Binding a MobA-like NTP transferase domain

The target is a MobA-like NTP transferase domain-containing protein from Actinomycetes, and the sequence shown may be one domain of it: MPLSSPPRVRGLVLAAGAGRRMGGPKALLPAPGGGTLVEAAIRLLREGGCDTVTVVVGAQAAEVRAVVERLQPTAAGAAGPDLEVVECPEWDEGMGASLRAGLRHLRHHADAAAGAPVEAVLVTLVDLPDLTPAVVHRLLAPPAGGHREVTWRRELRRAAYDGAPGHPALIGRDFWDATIESAVGDRGAREVYRTHPHQLVECGDLATGRDVDTREEAGSWGLPSAERSRE

The starting design is a minibinder of 81 residues: MSLIEQVIEEFEEEYDVDSEELESDDPDAPKVRVYVKGEKGGVLITVMEKQYGFTGEDEDEAREIAEKFFEKYLEVKRRRQ

Modelled complex:
Amino acid sequence: MPLSSPPRVRGLVLAAGAGRRMGGPKALLPAPGGGTLVEAAIRLLREGGCDTVTVVVGAQAAEVRAVVERLQPTAAGAAGPDLEVVECPEWDEGMGASLRAGLRHLRHHADAAAGAPVEAVLVTLVDLPDLTPAVVHRLLAPPAGGHREVTWRRELRRAAYDGAPGHPALIGRDFWDATIESAVGDRGAREVYRTHPHQLVECGDLATGRDVDTREEAGSWGLPSAERSRE
Amino acid sequence: MSLIEQVIEEFEEEYDVDSEELESDDPDAPKVRVYVKGEKGGVLITVMEKQYGFTGEDEDEAREIAEKFFEKYLEVKRRRQ
């Protein structure tokens, strides 16, 4: 039996944005395997090894919250992992606001009396329905060749797809303040990545990493294939 | 001599290094791959327009080498300004 410790990594699902073509939040779009994209993202994280998950909601927050809370109901009585919702009122400013809201919440409230301290987040978006739990598992694996315990608070990792970095992304707690300070508009953690090297974890054998809005993927999961206009 | 070529040339004074330039118009795609032979295994440093990443057979050594490469990059960049 391997002697690895469970990761002190919390899943962070950014589910706050609205889908322009659909007129509502992307989080509520149907997932290929059933249910909604937000439900699929939560299951992805849990099955890959993130037992605790925080979901950031914004557009139609009450409706998205209701969907998320159905995943947690009597499971709370069955001692399931924490699943929580954080609202981001500034969601319409872009992904940066949503990431800040999630990180600020976790920074201030991560010390729940019953749990181990959160040392990192694994951030994912709802519009990546092609991801698999194997991607999450690989991102959470102990360091290759390493002979010591992982210092999660110092880790920066991104899934890569044929060398191109994407999501999920692991952001250690030591980088949260910098991320909060620099996350503006649609620029999530880009400034942190610009100033610090991050580990690329190749996952092109497991998934494509493409989002639901690419011209080719929009038609493949039941949405109209209408994105032929400029921009 | 480009900035990255000079960085690699100076990095070669301490490390066994090889490199590969890639053609892409995508600002998020890799532009240069830098292969470094470390003591505990191989290290790949991927240079993109707005960021840089690393991987390696021993993750602790790979991080250390990547950080030294970035420090050299910044040093050379300052000298060329």

The site centers on a target strand running from His198 to Leu200, preceded by Pro197. Around it lie the loops bearing Pro143 and Pro165 and the charged side chains of Arg148, Glu155 and Arg158. The binder pairs its fourth strand with the target strand through backbone hydrogen bonds, while its second helix and nearby loops cover the flanks. All structures and binding outcomes described here are computational estimates, and none has been measured. Each variant is made from, and compared with, the best design so far, called the reference.

The paired mutations D58L and D60L rank far worse than the starting design. Binder Asp58 sits in a loop at the fringe of the site, while Asp60, in the second helix, forms a salt bridge with target Arg148. The variant has no reliable docked structure. Losing the bridge is a plausible cause, but the two mutations are not separated.

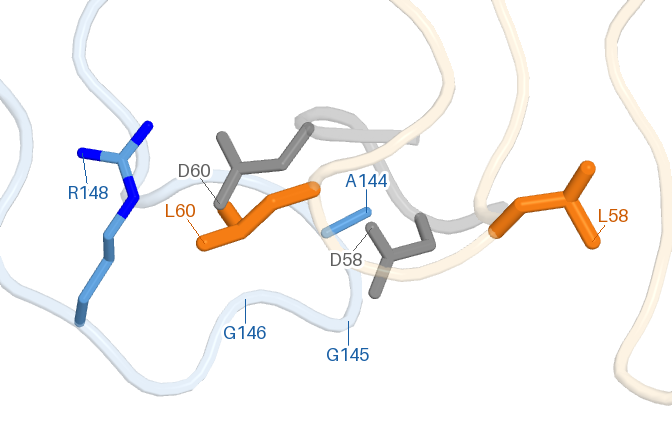
D58L and D60L are overlaid on the reference pose near target Ala144, Gly145 and Arg148, with old side chains gray, new ones orange and target residues blue. Throughout, dashed lines are the polar contacts of just the one model drawn; the text follows the consensus of the predictions, so the two can differ.

Together, G53S and F70Y are predicted to impair binding severely. Binder Gly53, in the pairing strand, grazes target His198 and Leu200, and Phe70, in the second helix, rests on target Thr195. Each mutation adds a hydroxyl group that may be hard to accommodate, and either could explain why the binder can no longer be placed with confidence.

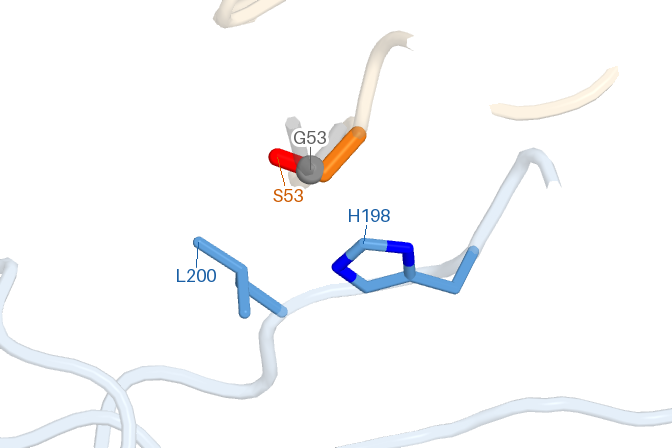
G53S is shown beside target His198 and Leu200.

E59F ranks about level with the reference and is not kept. In the binder's second helix, Glu59 forms a salt bridge with target Arg157 and hydrogen bonds to Gln199 and the Ala144 backbone. Phenylalanine gives up these side-chain bonds, but retains the main-chain bond to Ala144 and lies against Pro143, Glu155 and Gln199. Packing apparently compensates for the lost polar contacts.

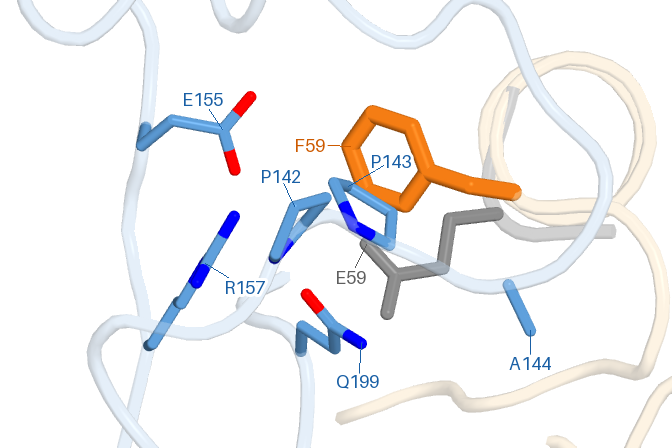
E59F is shown among target Pro143, Ala144, Glu155, Arg157 and Gln199.

F54I is predicted to diminish binding sharply. Binder Phe54 lies in the pairing strand, where its backbone bonds to target His198 and Leu200 and it packs along Pro197, His198 and Gln199. Isoleucine yields no dependable complex. Although it suits a strand, its branched side chain probably cannot cover this surface as a flat ring does.

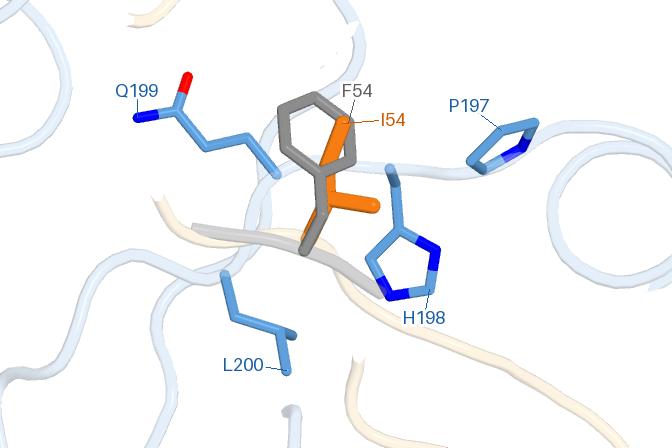
F54I is overlaid on the reference pose beside target Pro197 through Leu200.

Q51S leaves the ranking essentially unchanged, and the reference stands. Binder Gln51, in a loop, hydrogen-bonds to target Arg158 and His198 and leans on Tyr193 and His198. The shorter serine keeps only the Tyr193 contact. The hydrogen bonds seem to add little overall, perhaps because water satisfies the same groups about as well.

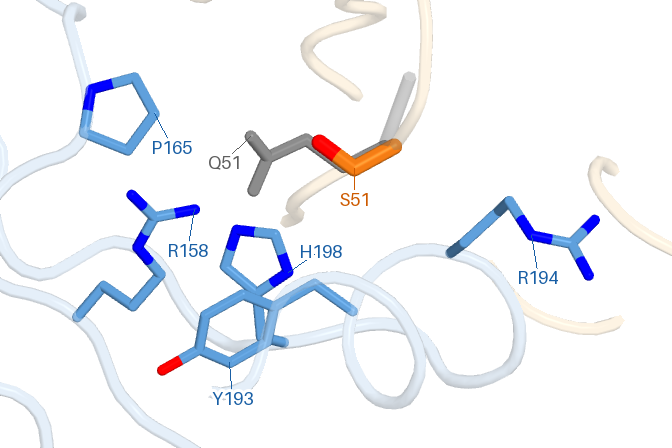
Q51S is shown with target Arg158, Tyr193 and His198.

With F54A, the design ranks far worse. Alanine leaves only a methyl group where the binder's ring meets target Pro197 through Gln199, and no convincing binding mode emerges. Since alanine offers the same backbone groups, strand pairing appears to need support from the side chain.

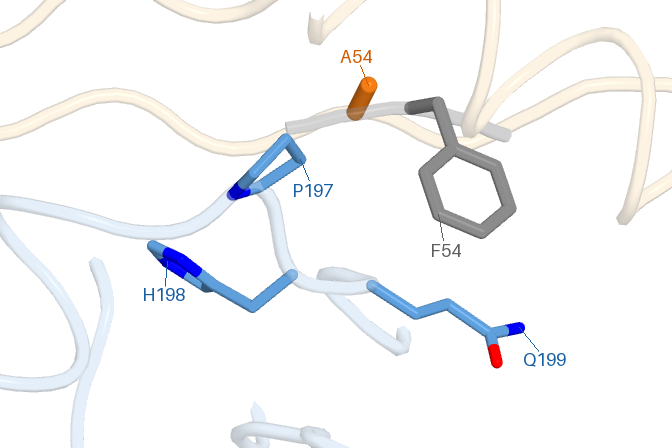
F54A is shown against target Pro197, His198 and Gln199.

E57F is predicted to impair binding greatly. Binder Glu57 is a loop residue that only brushes target Ala144 and Gly145, yet with phenylalanine the binder's placement becomes uncertain. Such light contacts do not explain so large an effect.

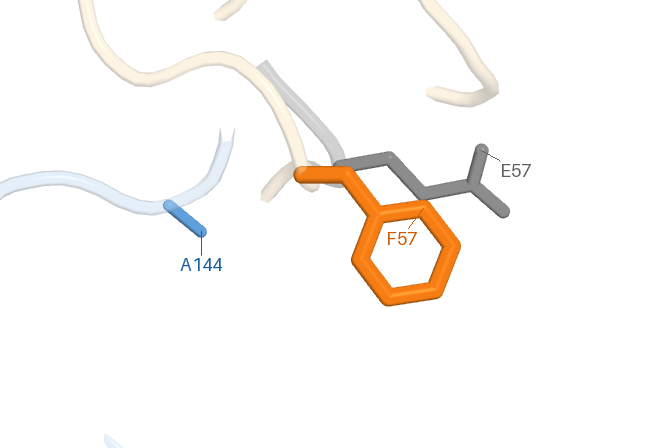
E57F is overlaid on the reference pose near target Ala144.

F54W is predicted to boost binding, and this variant becomes the reference. Tryptophan preserves the backbone bonds to target His198 and Leu200 and the packing along Pro197 through Gln199. Nearby, binder Phe70 gains a contact with target Pro197. The broader ring probably covers the same patch more fully, and proline is a favorable partner for aromatic faces.

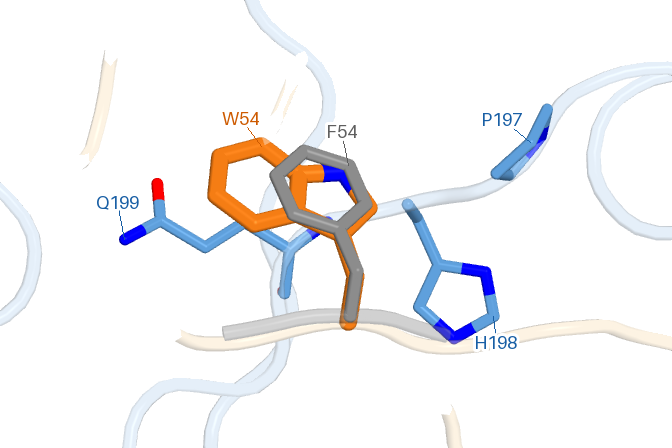
F54W is shown against target Pro197, His198 and Gln199.

P30F ranks far worse than the new reference. Binder Pro30 sits in a loop against target Gly163, and the phenylalanine variant cannot be docked reliably. Proline restricts the backbone, so its replacement may loosen the loop, and the larger ring may also fit poorly so near the target's main chain.

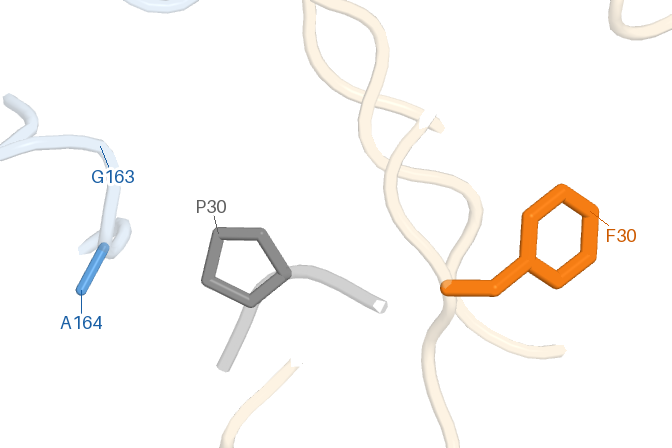
P30F is overlaid on the reference pose by target Gly163 and Ala164.

E57K is predicted to diminish binding. Like the glutamate it replaces, the binder's lysine scarcely reaches target Ala144 and Gly145, so direct contacts offer no explanation. Taken with E57F, the result suggests that a negative charge helps here, possibly through longer-range attraction to the target's arginines or by stabilizing the binder itself.

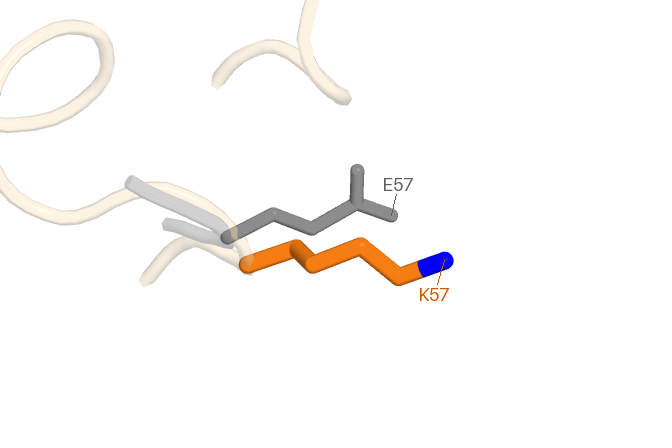
E57K is shown with no target residue near enough to draw.

Combining Y52I with A66P gives a variant that ranks worse. In the pairing strand, binder Ile52 keeps the main-chain pairing with target His198 but lacks a further hydrogen bond that Tyr52 makes to it. Binder Pro66 packs against target Pro197, which alanine only skims, while binder Glu59 loses its hold on target Ala144 and its hydrogen bond to Gln199. Proline may distort the second helix, which carries both positions 59 and 66, though this variant alone cannot assign the cause.

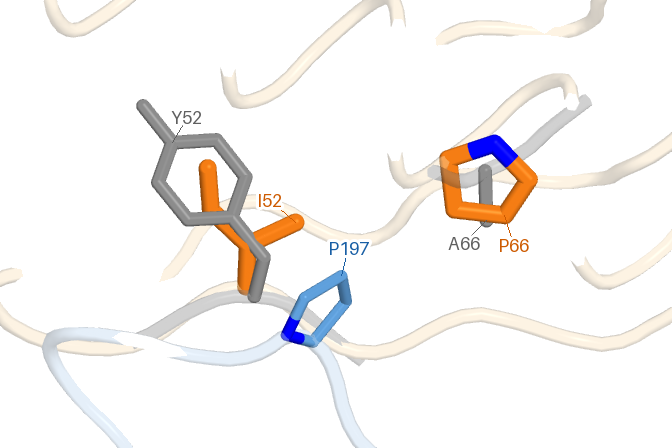
Y52I and A66P are shown with target Pro197.

R63E with A66L is predicted to impair binding markedly. Both lie in the binder's second helix, where Arg63 forms a salt bridge with target Glu155 and Ala66 just reaches target Pro197. No trustworthy complex results. Charge reversal would turn attraction into repulsion, and leucine could crowd the proline, so either or both may be responsible.

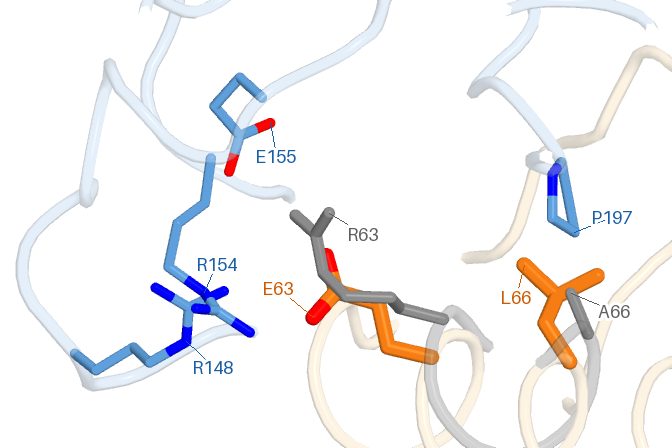
R63E and A66L are overlaid on the reference pose near target Arg148, Glu155 and Pro197.

W54M ranks far worse. A flexible chain replaces the binder's ring over target Pro197 through Gln199, and the prediction no longer settles on a clear arrangement. Methionine thus behaves like isoleucine and alanine, which suggests that this position needs a broad aromatic face and that hydrophobicity alone is insufficient.

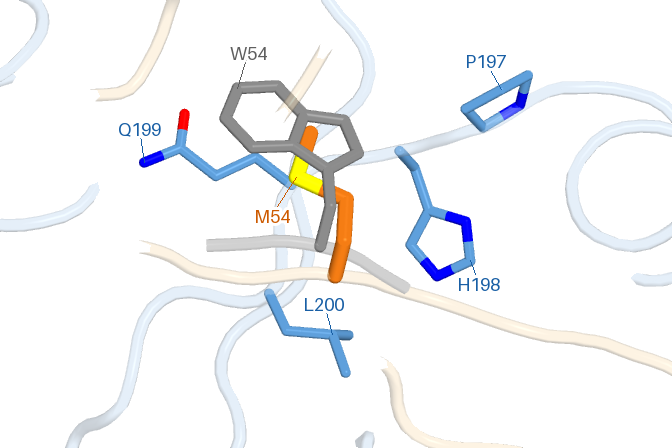
W54M is shown beside target Pro197 through Leu200.

Y52I on its own is predicted to improve binding and is carried forward with Trp54. The binder again keeps its main-chain pairing with target His198 and loses the additional hydrogen bond, so the contacts do not account for the gain. Isoleucine's preference for strand conformations may steady the pairing. The result also points to A66P as the harmful mutation in the earlier pair.

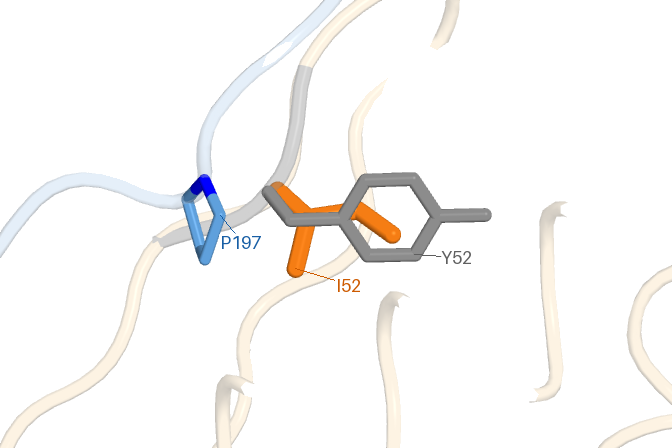
Y52I is shown next to target Pro197.

The variant carrying T46H and M48W ranks worse. In the binder's third strand, histidine touches target Leu200 as threonine does. In the adjoining loop, tryptophan keeps methionine's contact with target Pro165 and also reaches Leu200, but binder Pro30 parts from target Gly163. The added bulk of one or both residues may push this side of the interface apart.

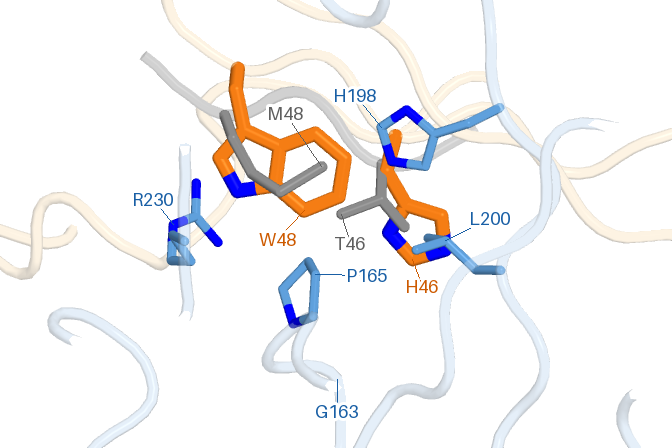
T46H and M48W are shown with target Gly163, Pro165, His198 and Leu200.

P30I is predicted to diminish binding. In the current reference, binder Pro30 rests on target Gly163 and Ala164, whereas isoleucine meets only Gly163. As with phenylalanine, a larger nonpolar side chain seems a poor substitute for proline's compact, rigid ring.

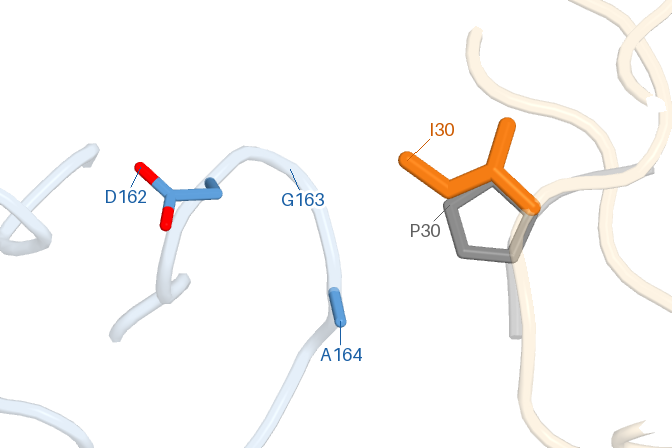
P30I is shown by target Asp162, Gly163 and Ala164.

D28Q and T55L together rank worse. Binder position 28, in a loop, stays in marginal contact with target Pro165 and now also grazes Ala164. Position 55, in the pairing strand, hardly meets target Leu200 before or after. The contacts leave the decline unexplained, although losing a negative charge or a strand-favoring threonine could contribute.

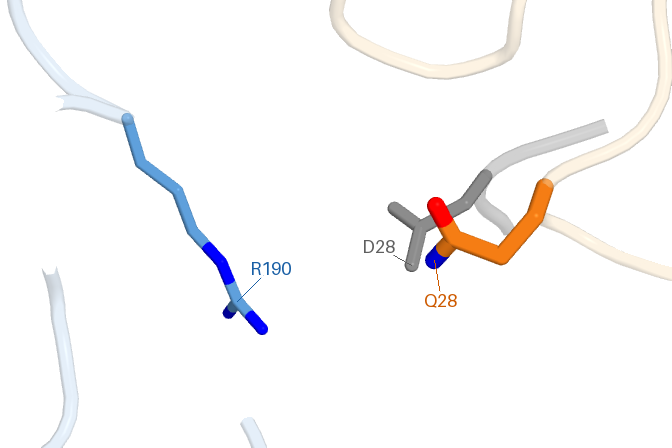
D28Q is shown with target Arg190.

M48T with Q51M is predicted to improve binding, and both mutations are kept. Within this binder loop, the smaller Thr48 still touches target Pro165, while Met51 trades glutamine's hydrogen bonds and Tyr193 contact for packing across target Arg158, Pro165 and His198. Binder Ile52 gains contact with target Pro197, and binder Lys77 is no longer close to the like charge of target Arg194. In exchange, binder Pro30 leaves target Gly163, and binder Glu59 loses its backbone bond to target Ala144. A closer nonpolar fit may outweigh these losses, but neither mutation can be credited alone.

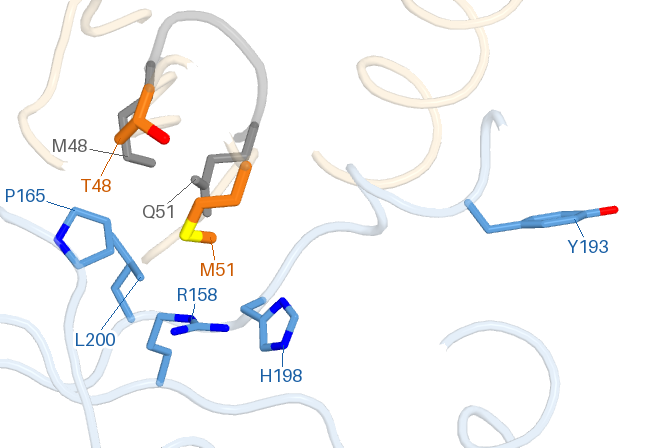
M48T and Q51M are shown among target Arg158, Pro165, Tyr193 and His198.

The best design overall carries M48T, Q51M, Y52I and F54W. It ranks far better than the start, and its interface is predicted with confidence. Its sequence is: MSLIEQVIEEFEEEYDVDSEELESDDPDAPKVRVYVKGEKGGVLITVTEKMIGWTGEDEDEAREIAEKFFEKYLEVKRRRQ

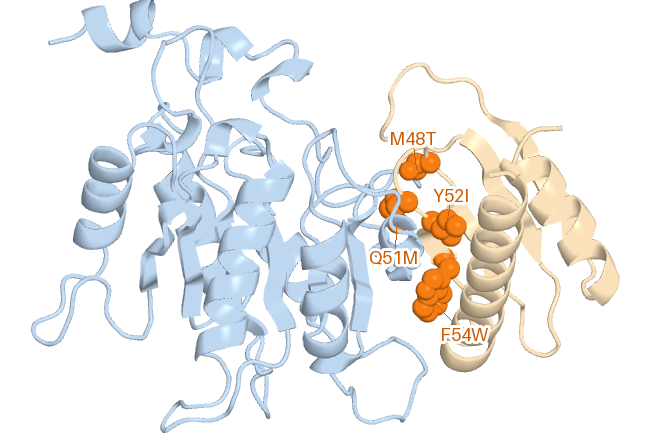
The final complex is shown with the target pale blue, the binder pale orange and the side chains that differ from the start as orange spheres.

For this target, the predictions favor a binder strand paired with target His198 and Leu200, carrying a large aromatic residue at position 54, preferably tryptophan, and isoleucine at 52. These two and binder Phe70 gather around target Pro197. In the neighboring loops they favor proline at 30 and the combination of Thr48 and Met51 against target Pro165. Binder position 59 accepts either glutamate or phenylalanine, and the side-chain hydrogen bonds at 51 appear dispensable.

The predictions disfavor nonaromatic residues at binder position 54, larger nonpolar residues at 30, replacement of Glu57 and proline at 66 in the helix. On the weaker evidence of paired mutations, they also favor keeping binder Arg63 opposite target Glu155, retaining the binder's peripheral aspartates along with Gly53, Thr55 and Phe70, and avoiding added bulk at 46 and 48.